Side-chain replacements in an antibody Fv directed at a bacterial Tudor domain protein

The target was a bacterial hypervirulence associated protein TUDOR domain-containing protein: MTQQFKPGDRVEWHSSGGTSQGEVEEVITKPTEFKNHHFEASEQEPEYRVKSTKTGKEAIHKPEALKKNNRKD

The starting antibody Fv, with each chain numbered sequentially, was: VH: EVQLVQSGAEVKKPGASVKVSCKASGYSITKGLMHWVRQAPGQGLEWIGGISPYSGNKKYRQKFQGRVTMTADTSTSTVYMELSSLRSEDTAVYYCARKTHLTSLGGYLRSEWVWGQGTLVTVSS VL: DVQVTQSPSSLSASVGDRVTITCRSSQSIDDDDGYIYLSWYLHKPGKAPQLLIYEVSNRASGVPDRFSGSGSGTDFTLTISSLQPEDFATYYCMQEDGLTGTFGQGTKVEIK

Folding the sequences together gives this model.
């Protein structure tokens, strides 16, 4: 799986509070631990650190969990 | 298929130590976290601690702090739990357990525990 | 450490009864932008625990729809809408956060 998002992309994801929106901060291409969880990312299966617009909190998500905001202007 | 196979039953005297092994197959132990849970006769499930074989990070339930040590050997795909200063109250079946996946499906993470078969540790005088 | 307390510790019920079990955490586990890792397990002697509900309200694969979960903050509930003979067991809630985990003390559901 190749990189599908880049830093600065606006994205949405499902969360306990409904739909969250934010921005991609980093493309993760190697195994990473974040907030006591392990994320088995690789160049073939990258994951994305995102930052919520509403709360400023960060999370790491697989590309399948993210939907790009359709803002072409 | 992910499988967790534990070492065999142990009988120990009070004050001794026990080291239980948990050998994983079907995945690399560095790709996830491993937990230890016990159940004493007539009691509920009790979490003992967790370890990341990738980073070496560990967390122990406070009541076991100072008596428990968890280690991992990636070359043999084995995680260990050692409990020292054993007492009769430590008689229990000890389980290793791993979440089988943090699968993203439409933005949701799903987790299930894959459990070892259990190791009976009997502490008797 | 987060502590998790179940209520009741045990109950007696008949086939067809509606059963509600409550789980209360010592700290709020809300995460508006993430996930609440609060799960419910069924456990019978001699068997590994069986996952029923994950992330508060999602049924695990193969779990009948008579099982439902709800809650937020510190208060969470497992409901069995109509008990079946195979549902007499001990139920646990579990809160976990990566490396850490905490089981409630369990609720034994017995035949009346």
């Amino acid at each position: 799986m190749t990189q599908q998002f880049k830093p600065g992309d606006r994205v949405e994801w499902h969360s306990s509070g409904g739909t969250s929106q934010g921005e991609v901060e980093e493309v993760i291409t190697k195994p990473t631990e974040f907030k006591n969880h392990h994320f088995e990312a690789s160049e073939q299966e990258p994951e994305y650190r995102v930052k919520s617009t509403k709360t400023g909190k960060e999370a790491i998500h697989k590309p399948e969990a993210l939907k790009k905001n359709n803002r072409k202007d | 298929e992910v499988q967790l196979v534990q070492s065999g039953a142990e009988v120990k005297k009070p004050g001794a130590s026990v080291k239980v092994s948990c050998k994983a197959s079907g995945y690399s132990i560095t790709k996830g976290l491993m937990h230890w849970v016990r159940q004493a006769p007539g009691q509920g499930l009790e979490w003992i601690g967790g370890i990341s074989p990738y980073s070496g990070n560990k967390k122990y339930r406070q009541k076991f702090q100072g008596r428990v040590t968890m280690t991992a050997d990636t070359s043999t795909s084995t995680v260990y739990m050692e409990l020292s200063s054993l007492r009769s109250e430590d008689t229990a079946v000890y389980y290793c357990a791993r979440k089988t996946h943090l699968t993203s499906l439409g933005g949701y993470l799903r987790s299930e525990w894959v459990w070892g078969q259990g190791t009976l540790v009997t502490v008797s005088s | 450490d987060v502590q998790v307390t179940q209520s009741p510790s045990s109950l007696s019920a008949s086939v067809g009864d509606r059963v509600t079990i409550t789980c209360r955490s010592s700290q709020s586990i809300d995460d508006d932008d993430g996930y609440i890792y609060l799960s419910w397990y069924l456990h019978k002697p001699g068997k590994a625990p069986q996952l029923l509900i994950y992330e508060v309200s999602n049924r695990a694969s193969g779990v009948p729809d008579r099982f439902s979960g709800s809650g937020s903050g510190t208060d969470f509930t497992l409901t069995i809408s109509s008990l079946q003979p195979e549902d007499f067991a001990t139920y646990y809630c579990m809160q976990e956060d990566g490396l850490t985990g905490t089981f409630g003390q369990g609720t034994k559901v017995e035949i009346k």

The site centered on the strands and loops from target P31 to E40. Heavy S52, S55 and N57 hydrogen-bonded to target E33, while heavy Y54 lay against target P31, E33 and H38. Light CDR3 met target N36 and H37, and light Y35 rested on target H61. All structures and effects described here were predicted, and none was measured. The starting Fv served as the first lead.

Once heavy S52W + Y54F was made, the predicted interaction was undermined, and the starting Fv remained the current lead. The variant could not be placed reliably on the target. The replacements removed the hydroxyls that had bonded to target E33 and the backbone of target P31, although the bulk of tryptophan may also have mattered.

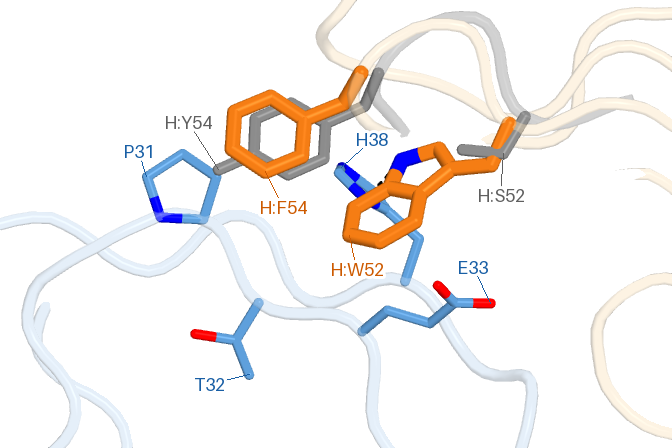
Heavy S52W + Y54F is shown near target P31, E33 and H38, with old side chains gray, new ones orange and target residues blue. Throughout, dashed lines are the polar contacts of just the one model drawn; the discussion ignores those that don't recur across predictions.

The computed effect of heavy T30L + light D33N + light Y35K + light L99V on binding was strongly negative. No dependable complex emerged. Heavy T30 and light L99 had bonded to target H38 and N36 through their backbones, which new side chains could have displaced, and lysine removed the ring that had rested on target H61.

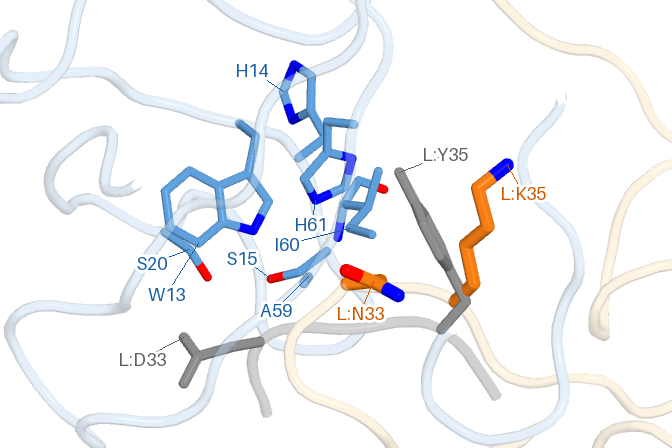
Light D33N + Y35K is overlaid on the earlier pose near target W13, A59 and H61.

When heavy L102Y + S104Q was introduced, the modelled complex was about as tight as before, and the lead was unchanged. Heavy 102 made no lasting contact as either residue, and heavy S104 had only grazed target E64, so little seemed at stake. Elsewhere, light D33 settled against target A59 while heavy Y108 left target H14.

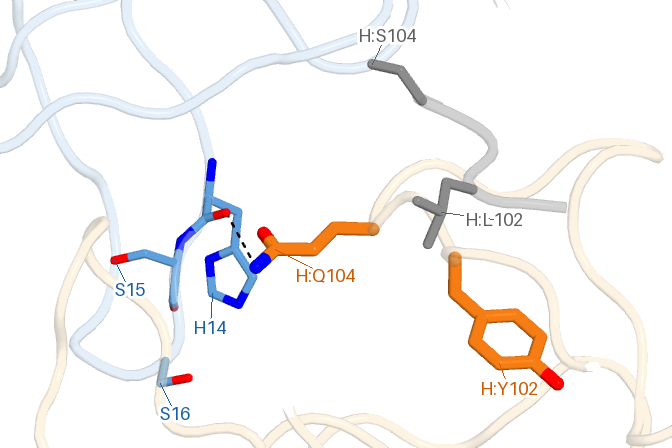
Heavy L102Y + S104Q is shown near target H14, S15 and S16, with the old binder overlaid on the new pose.

Heavy T100I + light G34D was expected to improve binding, and this design became the current lead. Neither residue at heavy 100 held the target, and light 34 merely traded a glancing contact with target S15 and S16 for one with target K35. An acid near that lysine may have been favorable, but the contacts did not clearly explain the gain.

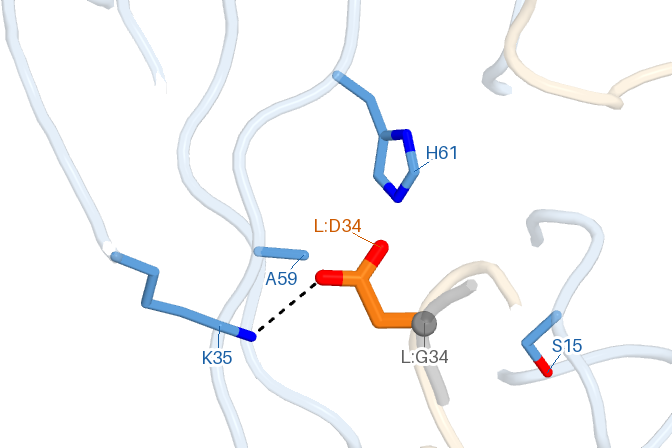
Light G34D is shown with target S15, K35, A59 and H61.

The model suggested that heavy G32D + heavy S104T + heavy S111T + light E96L hindered recognition. None of these positions had gripped the target, yet the Fv shifted. Light D31 gained a salt bridge to target K54, and light D32 bonded to target S20 and S52. These gains apparently failed to offset the separation of light Y37 and G98 from target H37.

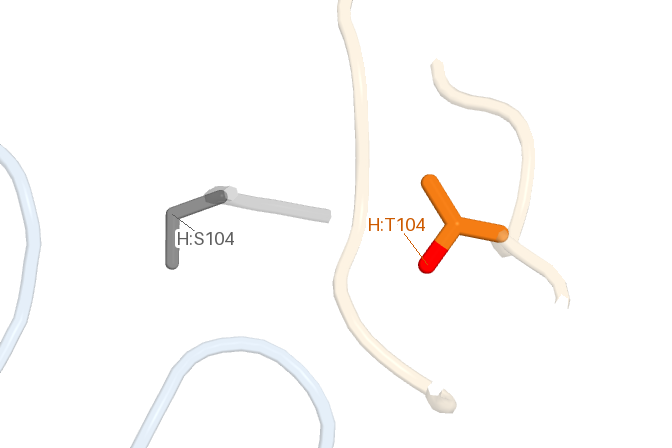
Heavy S104T is shown with the old binder overlaid on the new pose and no target residue near enough to draw.

Between the current lead and the design carrying heavy S52R + heavy S104P + heavy Y108L + light E55K, the better predicted binder was the lead. The variant's placement was uncertain. Arginine might have paired with target E33, but it was perhaps too long for the space where serine had bonded. The ring of heavy Y108, previously against target H14, was also gone.

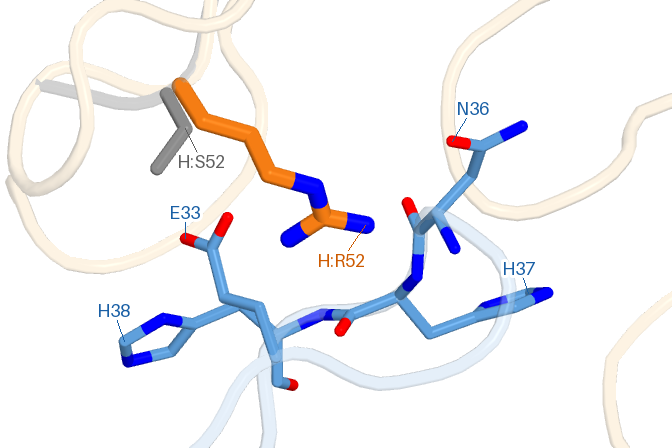
Heavy S52R is overlaid on the earlier pose near target E33, N36, H37 and H38.

Once heavy Y54A + heavy G106S + light D33A + light G98R was made, the predicted interaction was severely undermined. No convincing binding arrangement was found. Alanine could not reproduce the tyrosine's packing on target P31, E33 and H38, and arginine may have crowded the spot where the light G98 backbone had bonded to target H37.

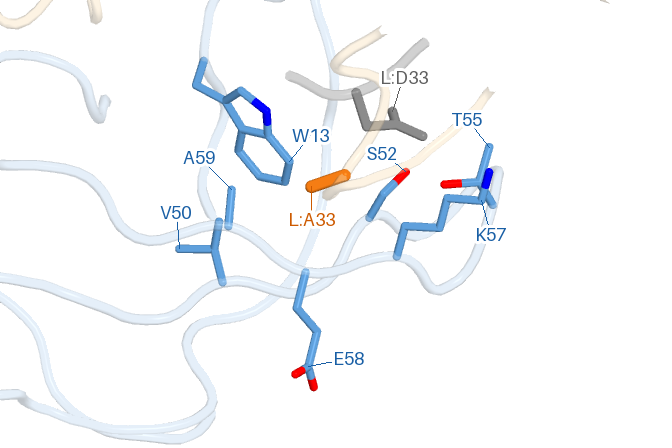
Light D33A is shown with target W13, K57 and A59.

The computed effect of heavy K99Y + light Y35L on binding was positive, and both replacements were carried forward. Light Y35 had no stable contact in the preceding lead, whereas leucine nestled against target F34, K35 and H37 and bonded to that histidine through its backbone. Heavy 99 only brushed target H37 before and after. The contacts thus pointed to light 35, though neither replacement was tested alone.

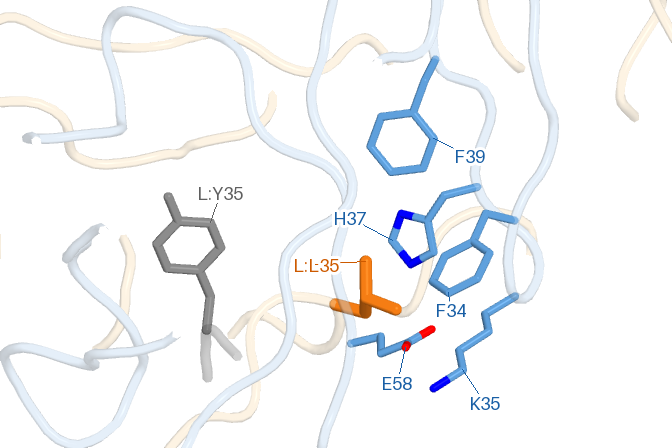
Light Y35L is shown near target F34, K35 and H37, with the old binder overlaid on the new pose.

When heavy Y54K + light I29V was introduced, the modelled complex was far weaker. Its geometry could not be trusted. Light I29 had scarcely reached target S16, so the likelier cause was heavy 54, where a flexible, charged chain replaced a flat ring that both packed and hydrogen-bonded.

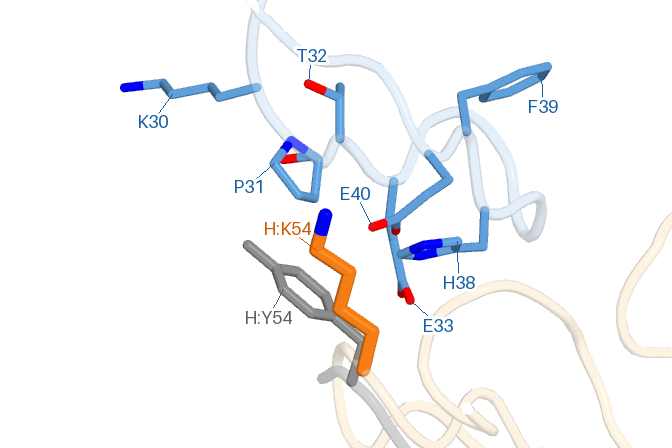
Heavy Y54K is overlaid on the earlier pose near target P31, E33 and H38.

Heavy K31I + light D97G was expected to weaken binding greatly. Isoleucine lost the lysine's contact with target E40, and glycine exchanged the aspartate's bond to target H37 for a backbone bond to target H38. The Fv moved, breaking the bonds from heavy T30, S52 and Y54 to target H38, E33 and P31, respectively. New bonds to target W13, S15 and E40 apparently did not compensate.

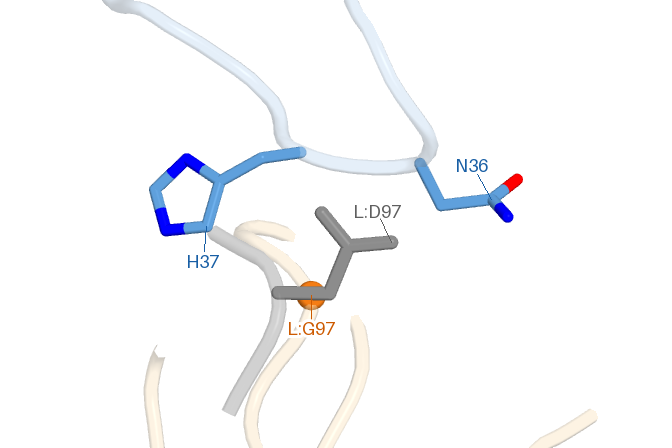
Light D97G is shown near target N36 and H37, with the old binder overlaid on the new pose.

The model suggested that heavy G32A + heavy T103W + light L35Y + light E96D enhanced recognition, and this design became the current lead. Heavy T103 had lain against target E64 and A65, whereas tryptophan covered target K62 and E64, whose aliphatic stems can support a broad ring. Light Y35 kept the leucine's packing, added target F39 and bonded to the backbone of target I60. Since tyrosine had been idle here earlier, its fit probably depended on its surroundings. Heavy A32 and light D96 made little or no contact, but heavy Y99 now engaged target H37, and heavy Y108 moved from target H14 to F39.

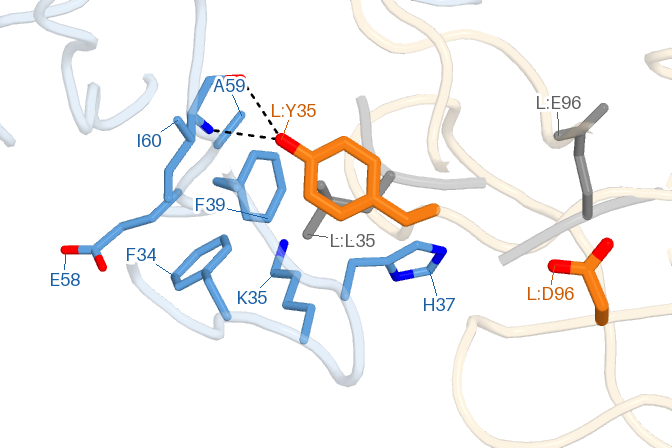
Light L35Y + E96D is shown with target F34, K35, H37, F39 and I60.

Between the current lead and the design carrying heavy P53A + heavy W103T + heavy G106S + light V56A, the lead was predicted to bind better. Threonine lost the tryptophan's hold on target K62 and E64, a plausible cause because the other replaced residues had little or no contact. A new salt bridge from heavy K31 to target E40 did not rescue the design.

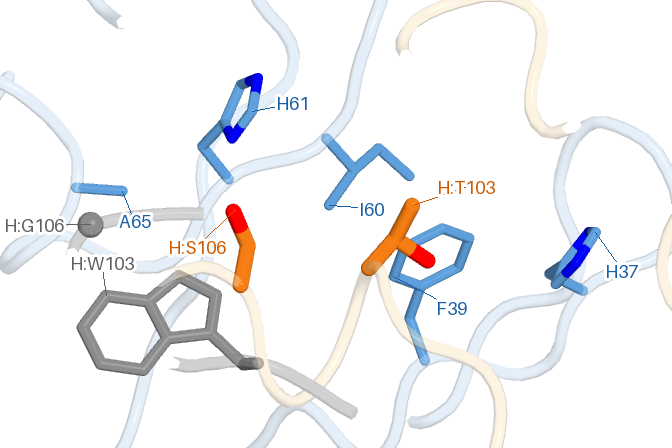
Heavy W103T + G106S is shown near target I60, H61 and A65, with the old binder overlaid on the new pose.

Once heavy W103T + light T100P was made, the predicted interaction was badly undermined. The Fv found no well-defined position. The tryptophan packing was again removed, and although light T100 had no persistent contact, proline may have distorted the adjacent light L99 backbone, which had bonded to target N36.

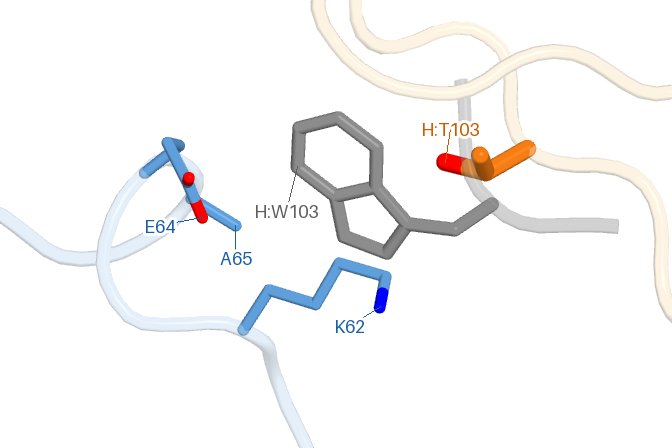
Heavy W103T is shown with target K62, E64 and A65.

The computed effect of heavy Y99F + light D97L on binding was sharply negative. Phenylalanine lost the tyrosine's hydrogen bond and packing at target H37, while leucine only skimmed target N36 and H37, where aspartate had bonded. The Fv shifted, and heavy H101 and Y108 came away from target F39. Polar groups therefore seemed important for aligning the Fv around target H37.

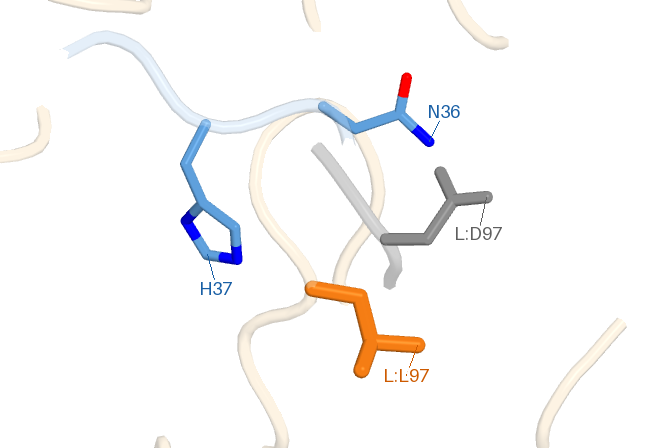
Light D97L is shown with target N36 and H37.

When heavy K31N + heavy S52L + heavy Y108R + light D97L was introduced, the modelled complex was much weaker. No reliable structure resulted, and blame could not be apportioned because every replaced residue had been engaged: heavy K31 with target E40, heavy S52 with target E33, heavy Y108 with target F39, E47 and I60, and light D97 with target N36 and H37.

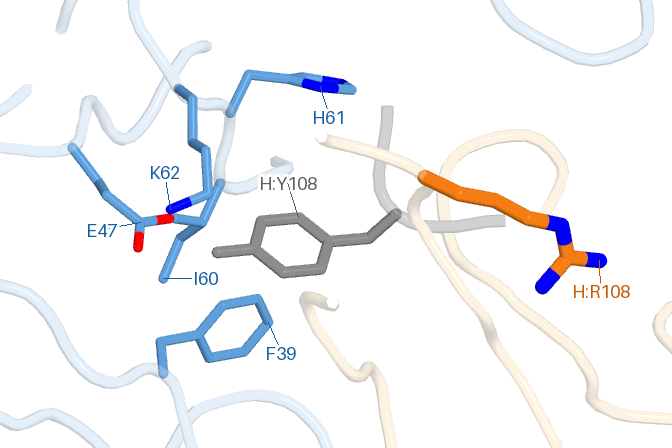
Heavy Y108R is overlaid on the earlier pose near target F39, E47 and I60.

Heavy Y108R + light D34E was expected to weaken binding. Arginine formed no lasting pair with target E47 and gave up the ring's packing on target F39 and I60. Glutamate kept the charge of light D34 but lost its salt bridges to target K35 and K57, suggesting that geometry mattered as well as charge.

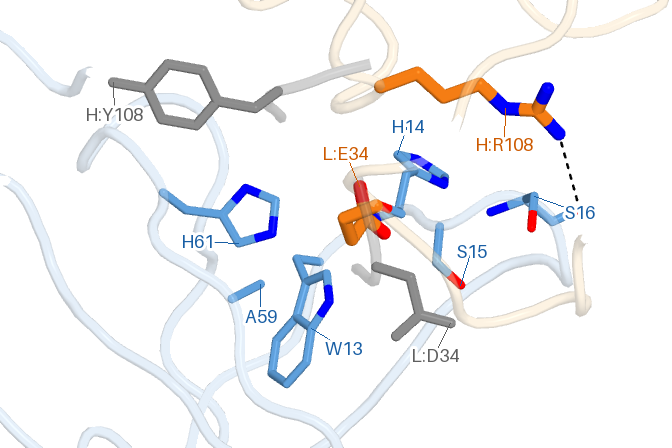
Heavy Y108R + light D34E is shown near target W13, S15, A59 and H61, with the old binder overlaid on the new pose.

The model suggested that heavy S55D + G107D hindered recognition. Heavy S55 had hydrogen-bonded to target E33, whereas aspartate put a like charge beside it and probably repelled it. Heavy D107 lost the glycine's faint contact with target H61, and heavy W103 slipped off target E64.

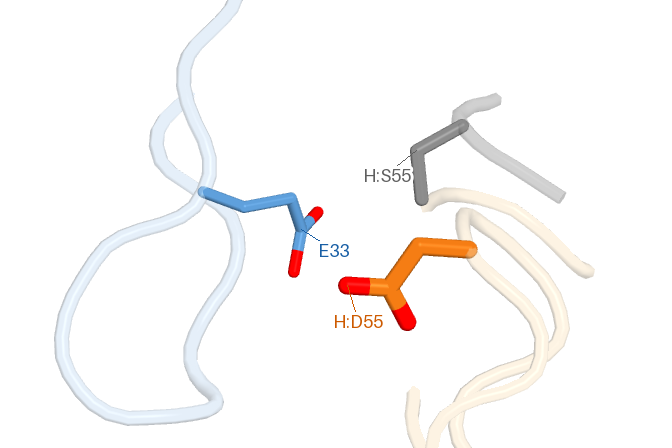
Heavy S55D is shown with target E33.

The best design overall was the lead established by heavy G32A + heavy T103W + light L35Y + light E96D: VH: EVQLVQSGAEVKKPGASVKVSCKASGYSITKALMHWVRQAPGQGLEWIGGISPYSGNKKYRQKFQGRVTMTADTSTSTVYMELSSLRSEDTAVYYCARYIHLWSLGGYLRSEWVWGQGTLVTVSS VL: DVQVTQSPSSLSASVGDRVTITCRSSQSIDDDDDYIYLSWYLHKPGKAPQLLIYEVSNRASGVPDRFSGSGSGTDFTLTISSLQPEDFATYYCMQDDGLTGTFGQGTKVEIK

It differed from the start by heavy G32A + K99Y + T100I + T103W and light G34D + E96D. It was predicted to bind far better than the starting Fv, with moderate confidence in the modelled interface.

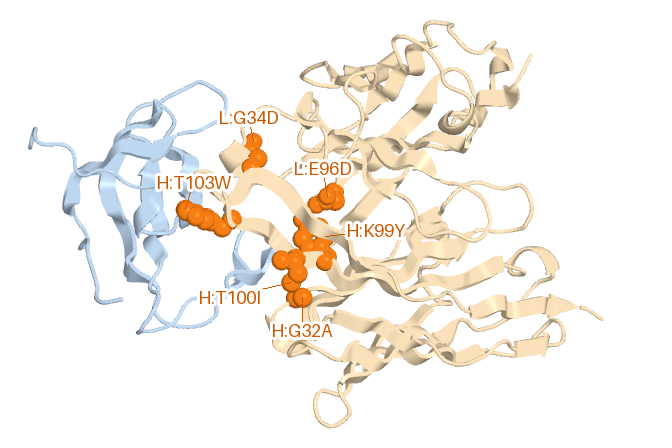
The whole final complex is shown with the target pale blue, the binder pale orange and the side chains that differ from the start as orange spheres.

The predictions favored small, neutral hydrogen-bond donors at heavy 52 and 55 facing target E33, with tyrosine at heavy 54 beside target P31 and H38. Around target N36 and H37, they favored heavy Y99, light D97 and an undisturbed light CDR3 backbone. Aromatic rings broadened the interface, with heavy W103 on target K62 and E64, heavy Y108 on target F39, E47 and I60, and light Y35 on target F34, K35, H37 and F39. Leucine also suited light 35 in an earlier setting. Light D34 complemented target K35 and K57, and heavy K31 met target E40.

The predictions disfavored designs with bulk at heavy 52, an acid beside target E33, loss of the rings at heavy 54, 103 or 108, or loss of the polar groups facing target H37. Because replacements always came in groups, each of these preferences remained an inference.